Mutating a nanobody against a Thorarchaeota nucleotide-binding protein

The target is a nucleotide-binding protein from a Thorarchaeota archaeon.

Target sequence: MVPQIVILDTNILTVPAQFGIDIFEETERELETNIDFVILESVMRELERKFKNSSPAEKQKFRIALDLTNRCRIEKKMDSNNKSSVDEQILEFAKLSHGVIATNDKKLIEQAVSQGLPVLFLRGKKRLQLRGIIN

Starting nanobody, numbered sequentially and not by an antibody scheme: QVKLEESGGGLVQAGGSLRLSCAASGRNFSLYVMGWFRQTPGKERELVAAISLFGVDIHYADSVKGRFTISRDNAKSTVYLQMNSLKPEDTAVYYCAAEYVVTDKKYWGPGTQVTVSS

All structures and binding outcomes here are computer predictions, not measurements.

Leu31Val, in CDR1, sends predicted binding sharply downward from the starting design, our first reference. Leu31 rests against the target's Leu66, whereas the mutant has no reliable binding pose. Valine is shorter and may not reach that hydrophobic partner.

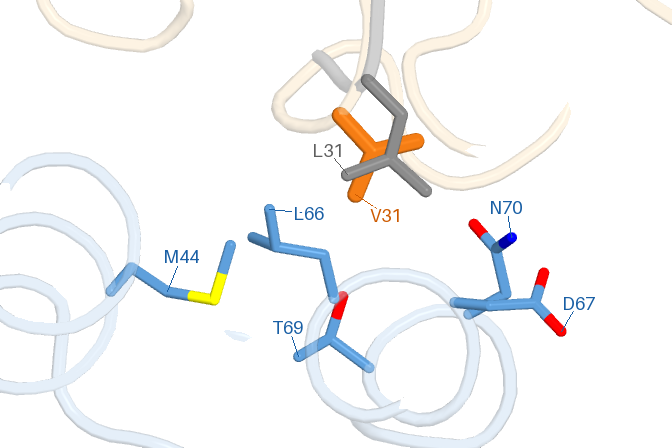
Leu31Val, with the old side chain in gray, the new one in orange, and target residues including Met44, Leu66 and Asn70 in blue. These views use one predicted model apiece and draw its polar contacts as dashes; the discussion ignores those that don't recur across predictions.

With Leu53Arg, in CDR2, the binder is predicted to grip the target far worse. Leu53 lies against the target's Glu48 and hydrogen bonds to it through the backbone. Arginine looks like a natural partner for glutamate, but no convincing complex emerges, perhaps because there is too little room.

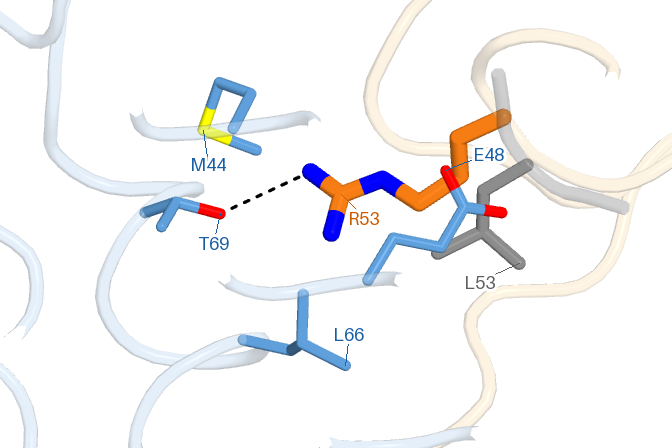
Leu53Arg near target Met44, Glu48, Leu66 and Thr69.

With Leu53Thr in place, modelled binding is much weaker than for the reference. The mutant cannot be placed with confidence, so I can only guess that threonine, branching close to the main chain, disturbs the backbone bond to target Glu48.

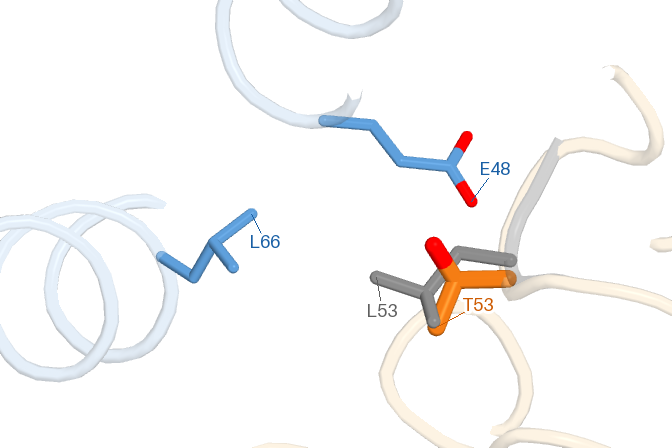
Leu53Thr overlaid on the reference pose, with target Glu48 and Leu66.

My read on Val56Gln + Asp104Tyr is a large predicted loss in affinity. In the reference, Val56 in CDR2 sits against target Glu48 and Arg49, and Asp104 in CDR3 forms a salt bridge with target Arg63. The mutant gives up a compact hydrophobic group and a negative charge, and either could explain its uncertain pose.

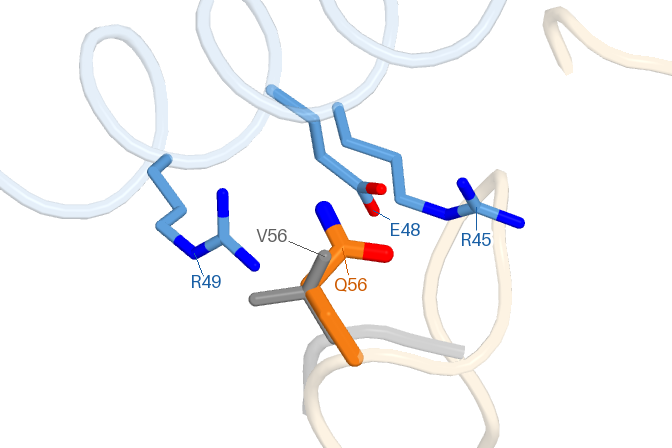
Val56Gln overlaid on the reference pose, with target Arg45, Glu48 and Arg49.

For Leu31Thr, the direction of computed binding is steeply downward. No dependable pose remains. Threonine is short like valine and also polar, which supports the idea that target Leu66 needs a hydrophobic partner with leucine's reach.

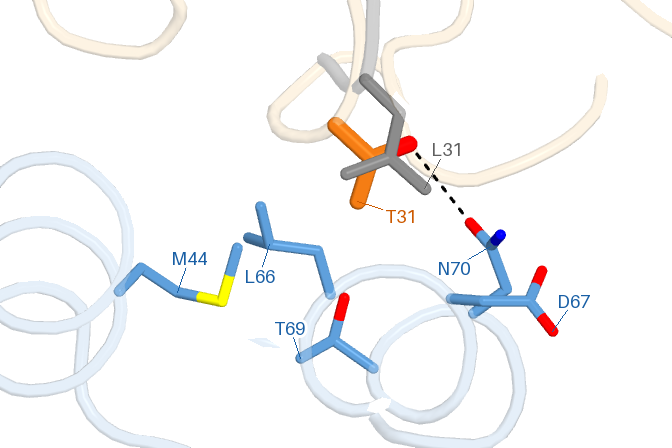
Leu31Thr among target Met44, Leu66, Asp67, Thr69 and Asn70.

With Leu53Gly, the binder is expected to grip the target better, and this becomes the reference. The backbone hydrogen bond to target Glu48 survives, although the side-chain packing goes and the binder's Val101 loses its contact with target Phe51. Lost contacts don't explain a gain, but glycine may let the loop settle with less strain.

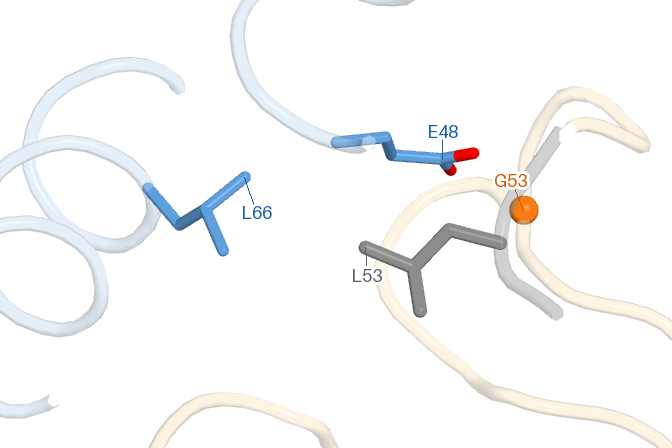
Leu53Gly beside target Glu48 and Leu66.

With Phe54Val in CDR2, predicted binding is far weaker than for the reference. The ring of Phe54 spreads across target Glu41, Met44, Arg45 and Glu48, while its backbone bonds to Glu48. Valine probably cannot cover that much helix surface, and the mutant finds no trustworthy placement.

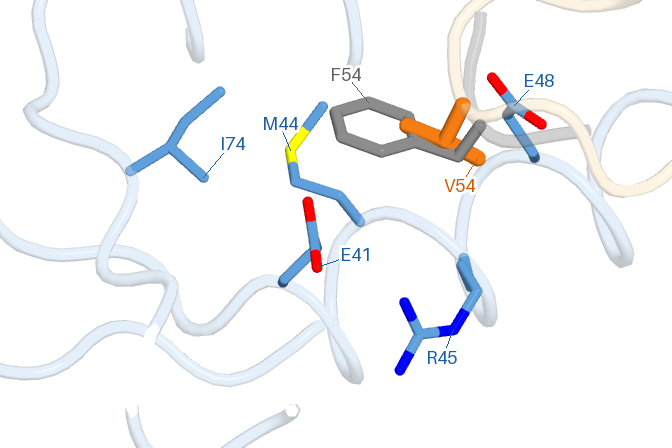
Phe54Val overlaid on the reference pose, with target Glu41, Met44, Arg45, Glu48 and Ile74.

I read Gly55Met as a large loss in predicted affinity. Gly55, also in CDR2, only grazes target Glu48, so its contacts hardly explain why the pose becomes unreliable. A long side chain may crowd the turn.

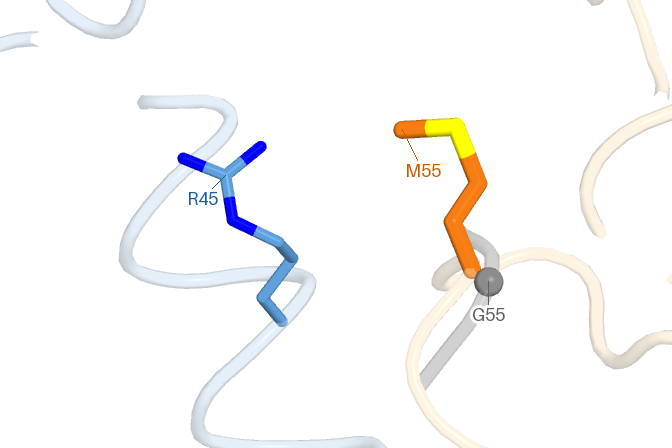
Gly55Met overlaid on the reference pose, near target Arg45.

Asp57Tyr moves predicted binding upward and is carried forward alongside Gly53. This CDR2 position gives up a salt bridge with target Lys52, but tyrosine still lies against that lysine and now reaches Arg49 too. Both have long carbon stems, and covering them with a ring seems to be worth more than the charge pair.

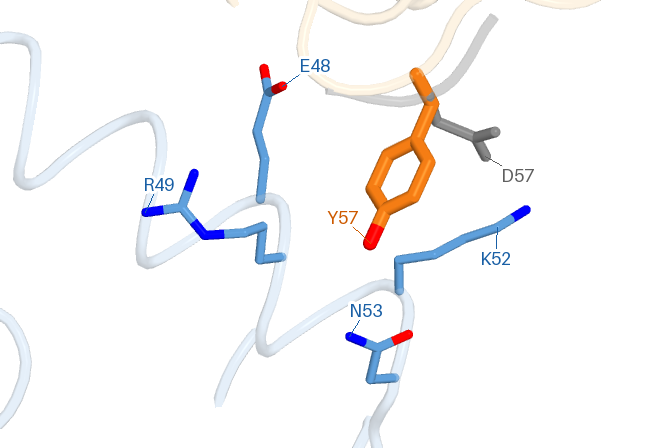
Asp57Tyr with target Glu48, Arg49, Lys52 and Asn53.

With Ser52Asp, the modelled grip on the target is far worse. Ser52 in CDR2 hydrogen bonds to target Glu48, and the mutant has no credible bound arrangement. The likely reason is that aspartate replaces a hydrogen bond donor with a negative charge right beside another.

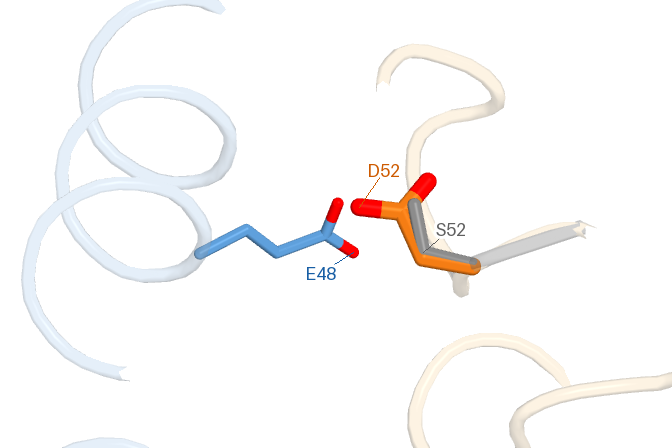
Ser52Asp overlaid on the reference pose, next to target Glu48.

With Phe54Tyr in place, computed binding is about the same as for the reference, so phenylalanine stays. Tyrosine keeps the packing against target Glu41, Met44 and Glu48 and the backbone bond to Glu48. It loses the contact Phe54 now makes with target Ile74, while the binder's Val102 gains a backbone hydrogen bond to target Arg63. The ring appears to matter, with no net benefit from the hydroxyl.

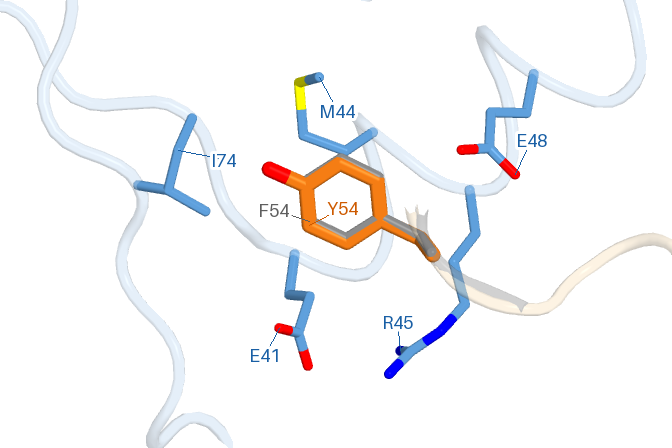
Phe54Tyr with target Glu41, Met44, Arg45, Glu48 and Ile74.

Gly53Ala + Gly55Ser reads as a large drop in expected affinity. Gly53 bonds to target Glu48 through its backbone and Gly55 just brushes it, but with both replaced the binder cannot be reliably positioned. The loop may need glycine's flexibility, though this pair can't tell us at which position.

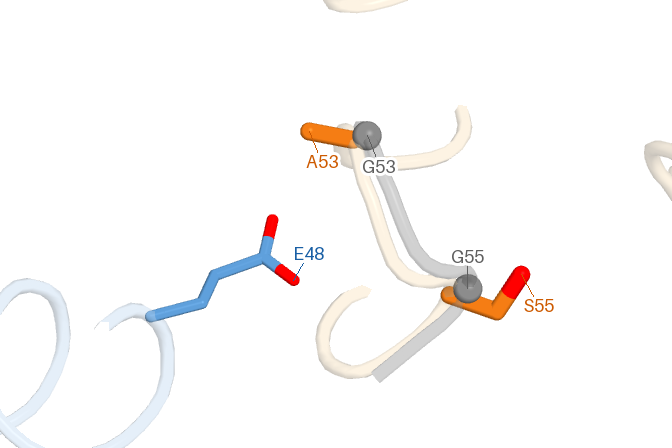
Gly53Ala + Gly55Ser beside target Glu48.

For Gly53Leu + Asp104Gly, predicted binding heads downward. The binder adopts a different pose, where the backbone of residue 53 bonds to target Asp67 instead of Glu48. The salt bridge to target Arg63 is gone, and Gly104 makes no lasting contact. Losing that anchor could let the binder shift, but the mutant also undoes the earlier favorable change at 53.

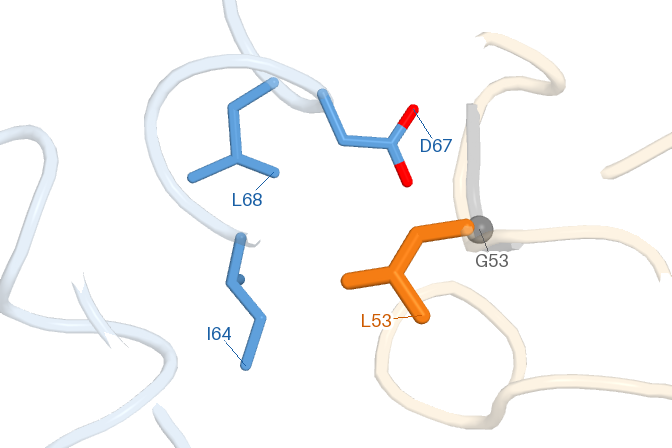
Gly53Leu with the reference binder overlaid on the new pose, near target Ile64, Asp67 and Leu68.

With Asn28Ser + Ser30Asn, both in CDR1, the binder is predicted to hold the target better, and both changes join the reference. Ser28 keeps the hydrogen bond to target Asn70 but loses asparagine's packing there. Residue 30 goes from skimming target Glu48 and Ile74 to skimming Met44 and Ile74. These small differences don't explain the gain, and neither change can be credited alone.

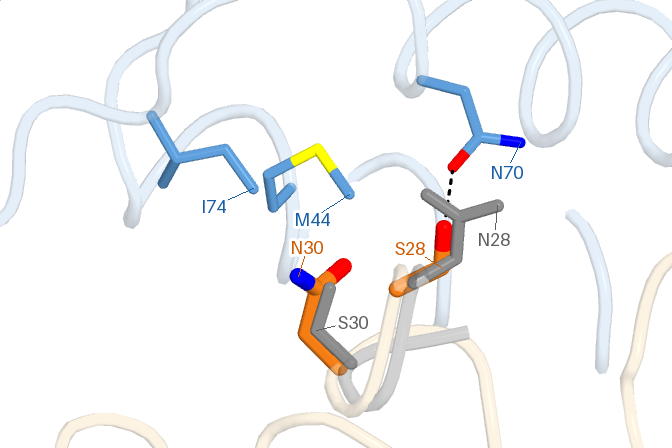
Asn28Ser + Ser30Asn with target Met44, Asn70 and Ile74.

With Gly55Ala in place, modelled binding is about level with the reference, which keeps its glycine. Both residues make only glancing contact with target Glu48. A methyl group is tolerated, which suggests that methionine's problem is its size.

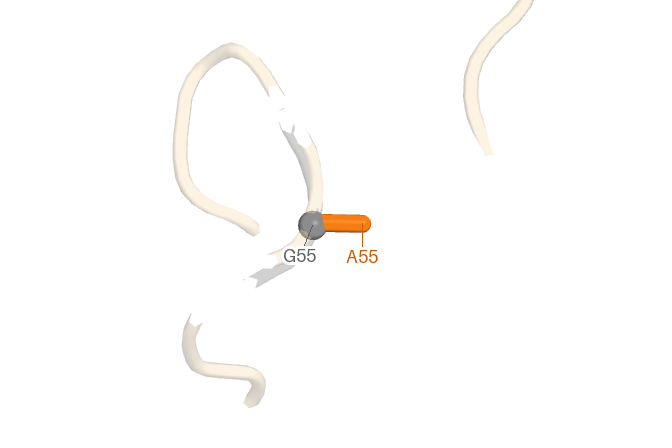
Gly55Ala, with no target residue close enough to be drawn.

The best design overall is Asn28Ser + Ser30Asn + Leu53Gly + Asp57Tyr. It is predicted to bind far better than the starting nanobody, with a confidently modelled interface.

Its sequence: QVKLEESGGGLVQAGGSLRLSCAASGRSFNLYVMGWFRQTPGKERELVAAISGFGVYIHYADSVKGRFTISRDNAKSTVYLQMNSLKPEDTAVYYCAAEYVVTDKKYWGPGTQVTVSS

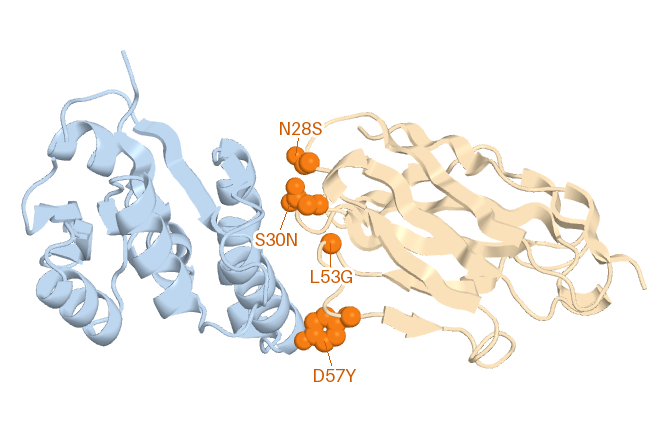
The whole final complex, with the target in pale blue, the binder in pale orange and the side chains that differ from the start as orange spheres.

So what does this target want? The predictions favor a CDR2 fitted closely around the target's Glu48. On the binder, that means a serine hydroxyl at 52, glycine at 53, and backbone hydrogen bonds from 53 and 54. They also favor an aromatic ring at 54 over target Met44 and its neighbors, glycine or alanine at 55, and tyrosine at 57 across target Arg49 and Lys52.

Along the target's other contacted helix, the predictions favor leucine at binder position 31, against Leu66. The binder's Ser28 and Tyr100 hydrogen bond to target Asn70, its Val101 and Val102 cover target Leu66 and Asp67, and its Asp104 pairs with target Arg63. Binder positions 100 to 102 are untested, and Val56 and Asp104 are changed only in double mutants, so keeping them is a cautious default.

The things to avoid, on these predictions, are short branched side chains at 31, 53 or 54, a negative charge at 52, arginine at 53, bulk at 55, and replacing both glycines at 53 and 55 together.